# Designing a minibinder for a Streptomyces PhzA/B-like protein

The target is a PhzA/B-like protein from Streptomyces.

Target sequence: MTDTVDNPGPDTLKDIFTTSLKLLEEGDVEKWVALFAPDAVFEFVYAPPGFPTVIRGTEALRAQIGIMPQQLGVEFGEPVFHTATPDGLVVAEFTGDCTVRATGGRYRQDYISVVRFENGLITHFRDYWNPWLLMAAAGGETAWNEAVRALAG

Starting minibinder: GLTKRQRAERYLERLARDVAAYRKARAAAGGNDEDPEVRKRAKPAKDTAFVVMIIIQILGDQDLNRRFLAVVDLL

Backbone model:
Amino acid sequence: MTDTVDNPGPDTLKDIFTTSLKLLEEGDVEKWVALFAPDAVFEFVYAPPGFPTVIRGTEALRAQIGIMPQQLGVEFGEPVFHTATPDGLVVAEFTGDCTVRATGGRYRQDYISVVRFENGLITHFRDYWNPWLLMAAAGGETAWNEAVRALAG
Amino acid sequence: GLTKRQRAERYLERLARDVAAYRKARAAAGGNDEDPEVRKRAKPAKDTAFVVMIIIQILGDQDLNRRFLAVVDLL
Repeated sequence: MTDTVDNPGPDTLKDIFTTSLKLLEEGDVEKWVALFAPDAVFEFVYAPPGFPTVIRGTEALRAQIGIMPQQLGVEFGEPVFHTATPDGLVVAEFTGDCTVRATGGRYRQDYISVVRFENGLITHFRDYWNPWLLMAAAGGETAWNEAVRALAG
Repeated sequence: GLTKRQRAERYLERLARDVAAYRKARAAAGGNDEDPEVRKRAKPAKDTAFVVMIIIQILGDQDLNRRFLAVVDLL
């Protein structure tokens, strides 16, 4: 018999998600990206101004996420799993103690991730976090507005 | 007009100049971060670093990020 969706059990999916946080802490972008299906869709749901809102495919994802651990150090707290289903839905809530590398500025972030798995690989990842906290730690509205204007011409 | 990458590079060049000015002041002050000239140069370097950091995040450009990190490591 051939299954159309061949996920490991929910506890294994939780372990994969927890591993993804460790990989981001370590900055191991290649192993992190390897958790995703090649055509996976990643969303920054509450993206601040100018930030990409949707990233499609592992090539684009590697480029974008490869930058983040180098600019921002994060120590993640243990995730609380609100959902983990046999058909591949995982919803996790967790924290991050964040340090802005350029200045040493610190902030605490709260995350929710809504993640869909198929055949043990992530196919859709919705990344929810408070954009105001990042913006405030990274020079505030003034710096963000200047950056957006600089790129618009 | 300039491309987005060219605009980002101009900001990175500004950052390099701001960091160089800060480091020069700090060296002249024997590493004293409370020296008035050091403090005067620190704010522009920090402010420009924030703008460049955001620009690179928006663009997702790994080469510019590598160059940015090399400059801010001098702070």

Every structure and effect described here rests on a computer's assessment of the interface, not on measurement.

## The central helix and its flanks

What happens when the binder's second helix receives K46D/F50S/I55F? The design ranks far lower than the parent sequence, the best design so far. In the parent, K46 and F50 rest on the target's T103, F50 also covers target A138 and G139, and I55 meets target A147 and L151. The variant has no reliable modelled pose, so the three substitutions cannot be judged separately.

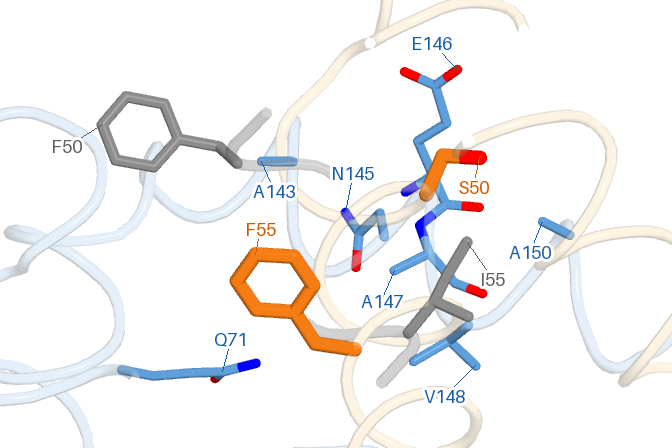
I55F and F50S, laid onto the parent's pose near target A143, A147 and A150, with old side chains gray, new ones orange and target residues blue. Only one of the repeated predictions is pictured each time, with dashes for its possible hydrogen bonds; the discussion ignores those that don't recur across predictions.

How about R7K/F68Y, in the first and third helices? The pair is predicted to be harmless, though no gain, and the parent sequence stays. Position 7 keeps its positive charge and moves from the target's G153 to L151, while the ring at 68 shifts from target A102 to Q71.

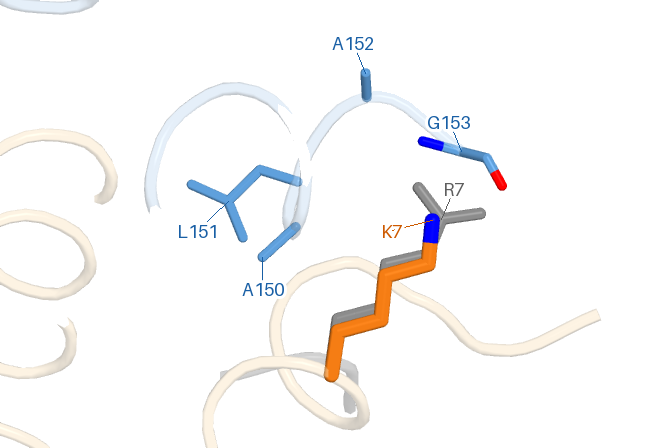
R7K beside target A150, L151, A152 and G153.

Can the binder take I54T/I58E/L69I? Computed binding goes down sharply, and no dependable pose emerges. The parent's I54 lies against target A143, W144 and A147, and I58 against target G50 and L151, whereas L69 only grazes the target. Placing a hydroxyl and a charge on this largely nonpolar surface is a plausible cause.

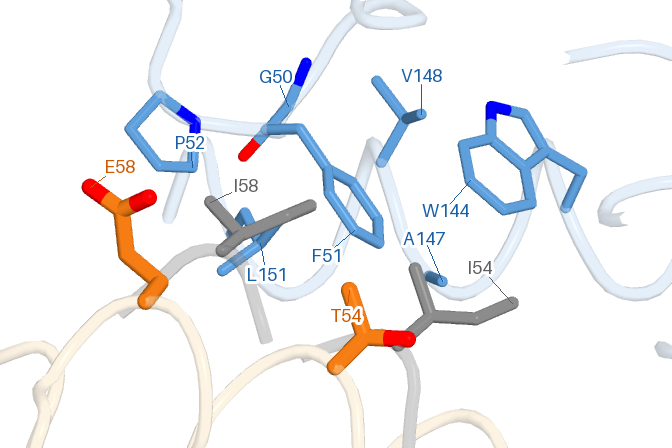
I58E and I54T among target G50, F51, W144, A147 and L151.

What does R7G/F50W/D73K do? It makes a much poorer predicted binder. G7 has no side chain to reach the target's G153, and position 73 has no lasting contact either way. W50 meets target V100, A137 and A138 and hydrogen-bonds to the A137 backbone, but the binder's V51, M53 and I54 each lose a partner as other contacts form. The bigger ring may unsettle the helix's fit.

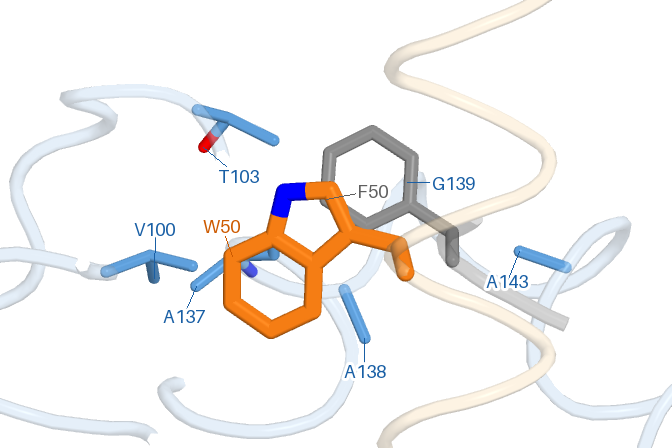
F50W near target V100, A137 and A138.

## The polar middle of the interface

Where does A21E/N32D/Q57F land? It ranks far below the parent sequence. Binder positions 21 and 32 stay away from the target, which directs suspicion to 57, in the second helix. Phenylalanine adds contacts with target I67 and M68 but cannot make glutamine's side-chain hydrogen bond to target Q71. The site seems to favor a polar group, although the distant substitutions could also matter.

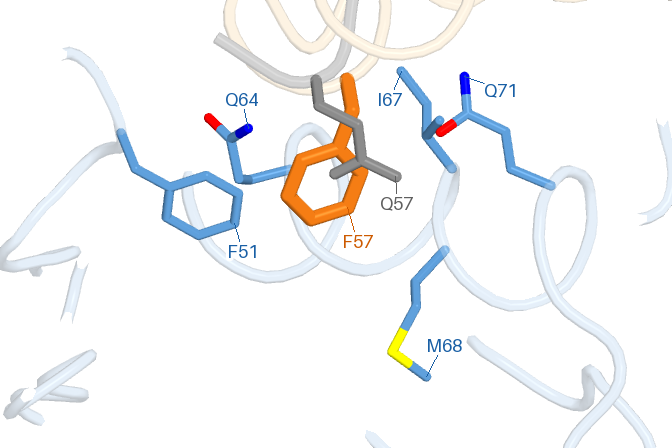
Q57F among target F51, Q64, I67, M68 and Q71.

And Q62F/L69Q, both in the third helix? Predicted affinity decreases. F62 sits on target G66 and I67 but gives up the hydrogen bond that Q62 made to the backbone of target R62. Position 69 only skims target Q70 before and after, so the lost bond is the more visible explanation.

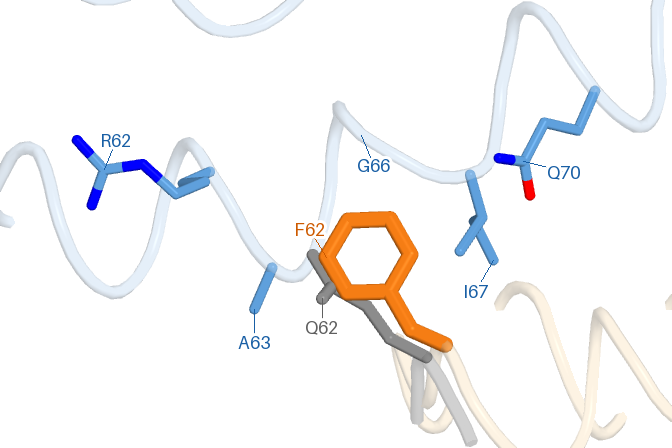
Q62F beside target R62, G66 and I67.

## The target's C-terminal helices and nearby contacts

Does I54L/L69E make a difference? It is predicted to be very harmful. Leucine branches farther from the backbone than isoleucine, and L54 keeps target W144 but trades A143 and A147 for L134. The binder's F50 shifts too, and its Y11 loses a hydrogen bond to target E146. E69 stays at the fringe, so shape at 54 may be the issue.

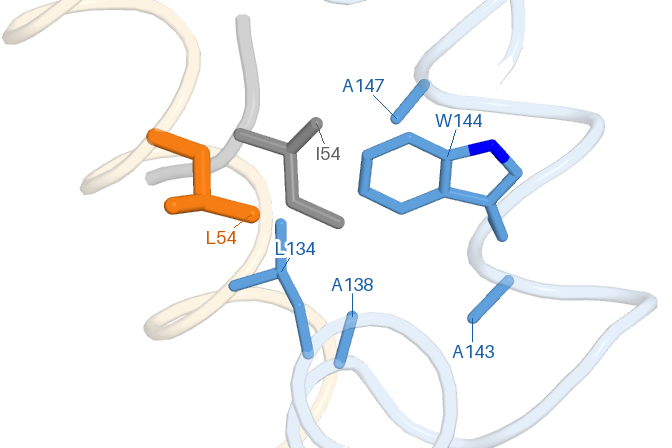
I54L with target L134, A143, W144 and A147.

What follows from R14D/I58L? Computed binding drops steeply. R14, in the first helix, formed a salt bridge with the target's E146, which a negatively charged aspartate cannot do. The binder's Y11 also leaves E146, and its Q57 loses the hydrogen bond to target Q71. L58 adds contacts with target F51 and V148, apparently too little to compensate.

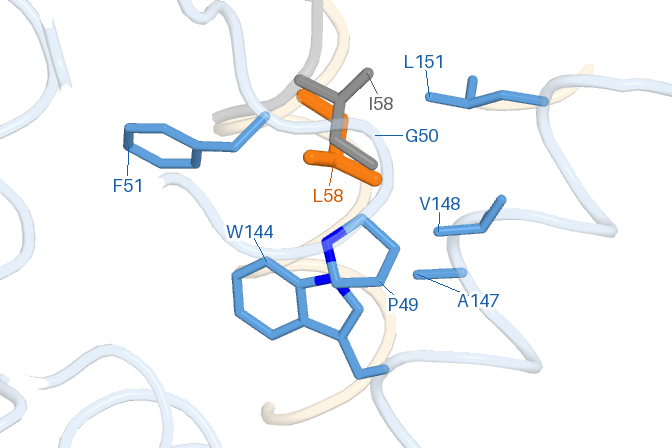
I58L among target G50, F51, V148 and L151.

How does R7K/A49L/Q62H fare? It ranks higher and becomes the parent sequence. K7 leaves target G153 to lie on L151 and hydrogen-bond to the A152 backbone. L49, in the second helix, reaches target A102, where alanine had no lasting contact. H62 offers both a ring and polar atoms, resting on target A63, G66 and I67 while bonding to the A63 backbone. Any of the three may contribute, though R7K brought no gain alongside F68Y.

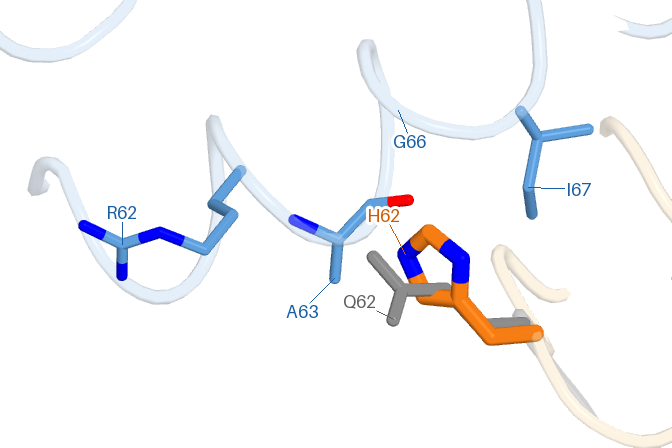
Q62H beside target R62, A63, G66 and I67.

What if the first helix now takes K4Y/K7E/R14M? Predicted affinity decreases greatly. Y4 leans on target L151 more than lysine did, but E7 loses both L151 and the bond to the target's A152 backbone, and M14 cannot form the salt bridge to target E146. Three positive charges disappear together, which may suit this acidic neighborhood poorly.

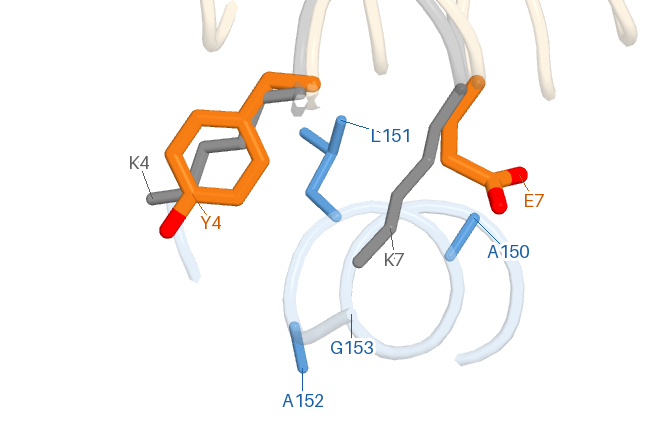
K7E and K4Y near target A150, L151, A152 and G153.

## Around the target's A138 and L151

How does F50W/L59Q/F68Y compare? It is a far poorer predicted binder. W50 keeps phenylalanine's partners and adds target V100 and A137, Q59 still meets target L151, and position 68 makes only glancing contact either way. The contacts do not explain the drop, although a polar glutamine is a less natural neighbor for leucine.

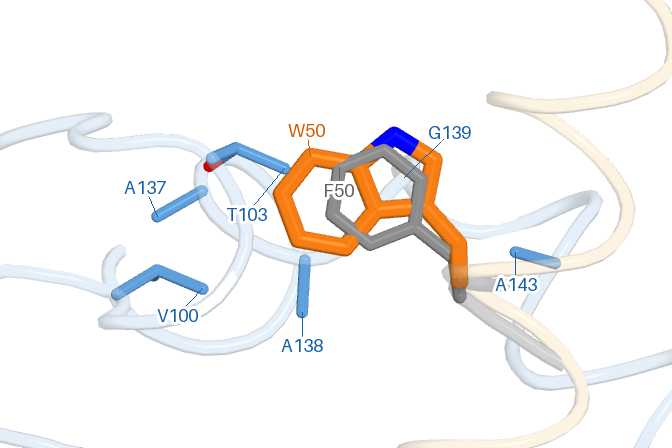
F50W among target V100, T103, A137, A138 and G139.

What comes of K4G/R14H/F50M? The design ranks lower. M50 keeps target T103 and G139 but lets go of A138, H14 loses the salt bridge to target E146, and the binder's I56 slips off target I67. Position 4 was already marginal, though glycine could weaken its helix. Several explanations thus remain open.

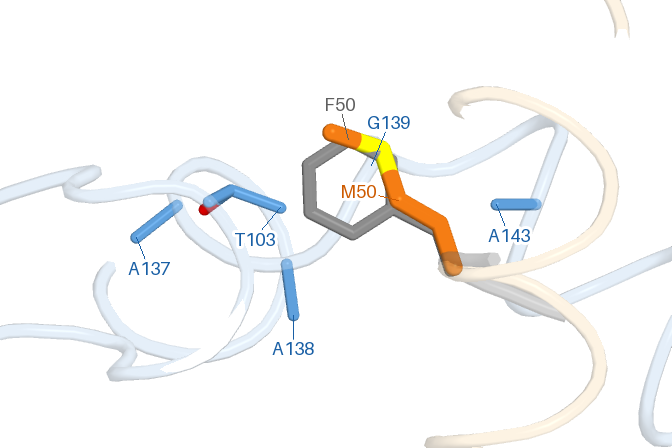
F50M near target T103, A138 and G139.

Where does F50S/I55M take the design? Computed binding goes up, and this becomes the parent sequence. S50 replaces the ring's packing with a hydrogen bond to the backbone of target A138. Flexible, unbranched M55 retains target A147 and L151. The binder's I58 gains target F51 as Q57 leaves it, and K7 bonds to the target's L151 backbone. Neither substitution is tested alone, but the first trial's poor result now looks more likely to stem from K46D, I55F or the combination than from serine itself.

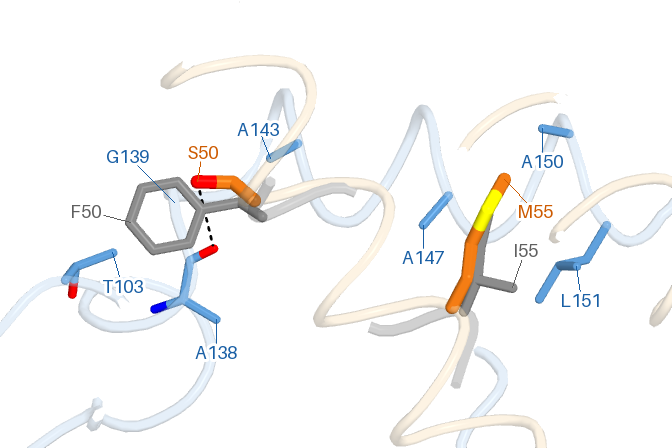
F50S and I55M with target A138, G139, A147 and L151.

What is the effect of I54L/I58A? The pair is predicted to be strongly harmful. L54 loses target A138, and the short A58 only brushes the surface where isoleucine filled the space beside target G50, F51 and L151. The binder's Q57 also loses its hydrogen bond to target Q71. Thinner packing in the core is the likely reason.

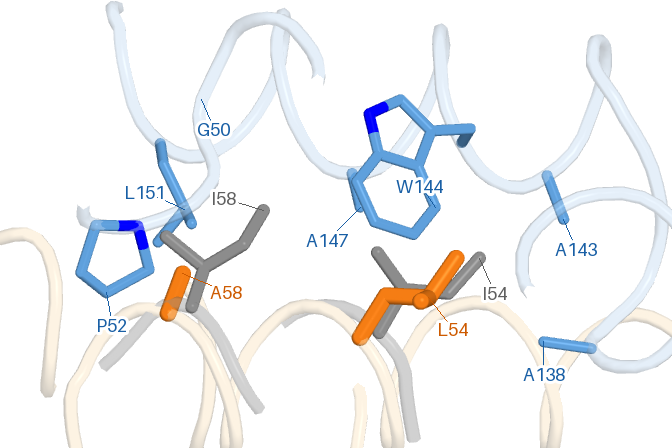
I54L and I58A among target G50, A138, W144, A147 and L151.

## The rim and the helix beside it

How does K7R/L49F/L69I perform? Predicted affinity decreases. R7 touches target L151 and G153 but lacks lysine's hydrogen bond to the L151 backbone. F49 presses more firmly on target A102 and T103, while the binder's F68 loses A102, perhaps displaced by the new ring. I69 remains peripheral.

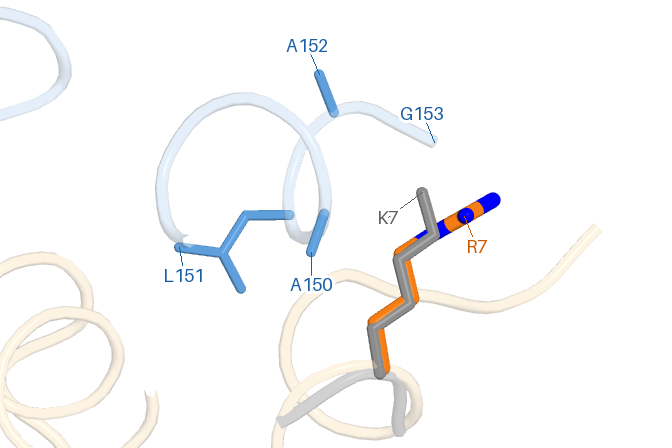
K7R beside target L151, A152 and G153.

What about M55V/F68K? The variant ranks far lower, with no trustworthy pose. The parent's M55 reaches target A147 and L151, and F68 rests on target A102. Valine is shorter and less suited to a helix, and lysine brings a charge to a nonpolar contact, so either could be responsible.

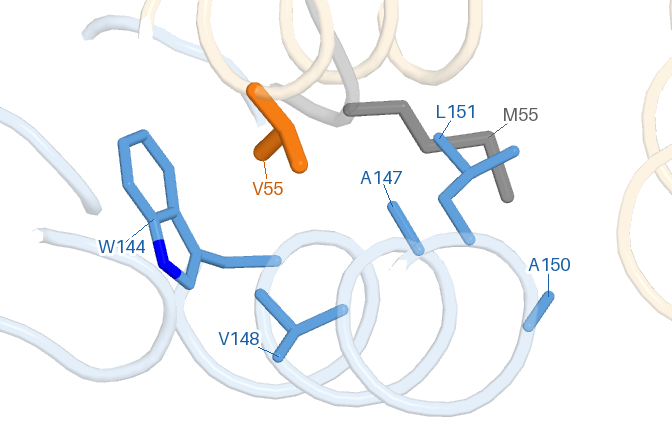
M55V near target A147, A150 and L151.

Does M53F/L69I change the picture? Computed binding is about level, so the parent sequence is retained. F53, in the second helix, keeps methionine's contacts with target V100 and A138 and adds Q71, while I69 settles against target Q70. There seems to be room for a ring at 53, but the added contacts bring no evident benefit.

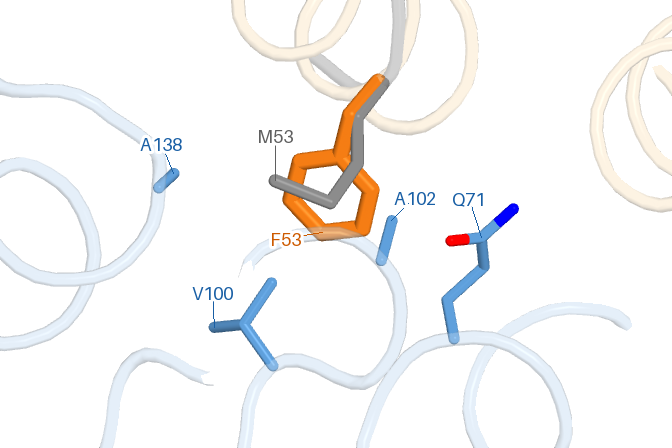
M53F among target Q71, V100, A102 and A138.

What results from A8S/I54L/L69E? The design is a much poorer predicted binder. Binder positions 8 and 69 hardly reach the target before or after. L54 keeps target A143 and W144 but loses A138 and A147, and the binder's Q57 loses its backbone hydrogen bond to target Q64. Every variant with leucine at 54 has dropped sharply, which suggests a need for isoleucine's shape, though each carried other substitutions.

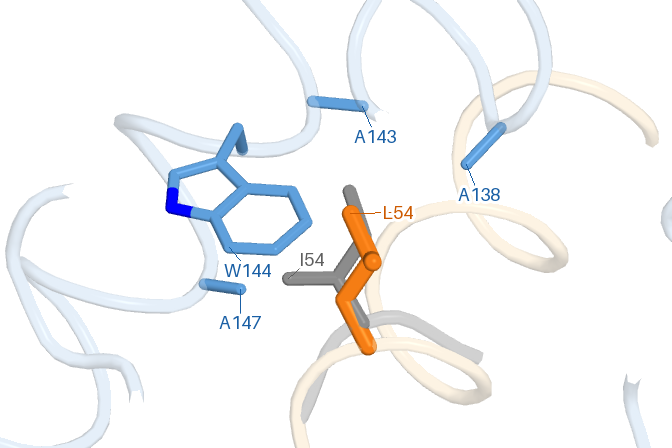
I54L with target A138, A143, W144 and A147.

How does the second helix respond to L49M/M53L/I56R? Computed binding goes down heavily. M49 stays marginal, L53 keeps target V100 and A138 and adds A102, and R56 lies against target Q71. Meanwhile the binder's S50, H62 and N65 lose their hydrogen bonds to target A138, A63 and Q71, respectively. The long, charged arginine may disturb this network, but the trial does not isolate it.

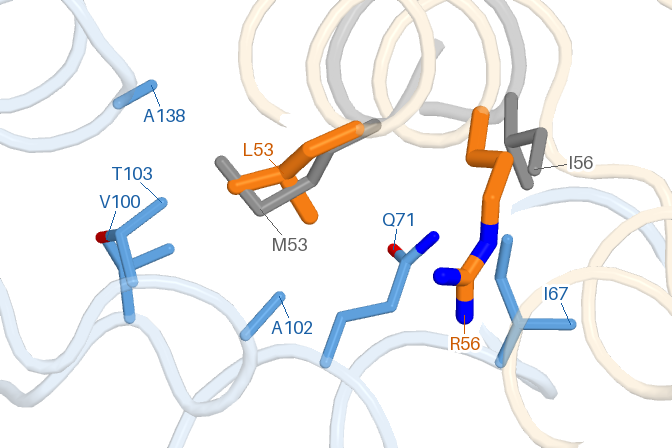
M53L and I56R near target I67, Q71, V100 and A138.

## The whole interface

The best design carries R7K/A49L/F50S/I55M/Q62H. It ranks higher than the starting minibinder, and its interface is predicted with confidence.

Final sequence: GLTKRQKAERYLERLARDVAAYRKARAAAGGNDEDPEVRKRAKPAKDTLSVVMIMIQILGDHDLNRRFLAVVDLL

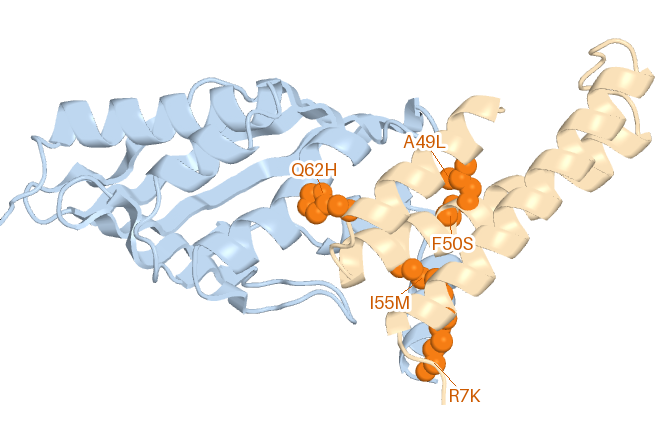
The final complex, with the target pale blue, the binder pale orange and side chains that differ from the start as orange spheres.

The predictions favor a closely fitted nonpolar core on the binder's second helix, where V51, I54, M55, I58 and L59 cover the target's stretch from A143 to L151, with I58 also reaching target G50 and F51. Isoleucine is favored at 54 and 58, and methionine suits 55. Position 53 accepts methionine or phenylalanine against target V100 and A138. Leucine at 49, F68 and V72 lie near target A102.

Around that core, the predictions favor hydrogen-bonding side chains: binder Q57 and N65 for target Q71, and Y11 for target E146. Lysine at 7, a small serine at 50 and histidine at 62 bond to the target's backbone at L151, A138 and A63. R14 is also worth keeping, since every variant replacing it ranks lower, although its salt bridge to target E146 is not among the final design's contacts.

The predictions disfavor polar or shortened side chains in the core, leucine at 54, tryptophan at 50, arginine at 56, acidic residues at 7 or 14, and phenylalanine in place of a hydrogen bond at 57 or 62. These are inferences from substitutions made in combination, and they repeatedly suggest that extra contact is worth little when it disturbs the packing and hydrogen bonds already in place.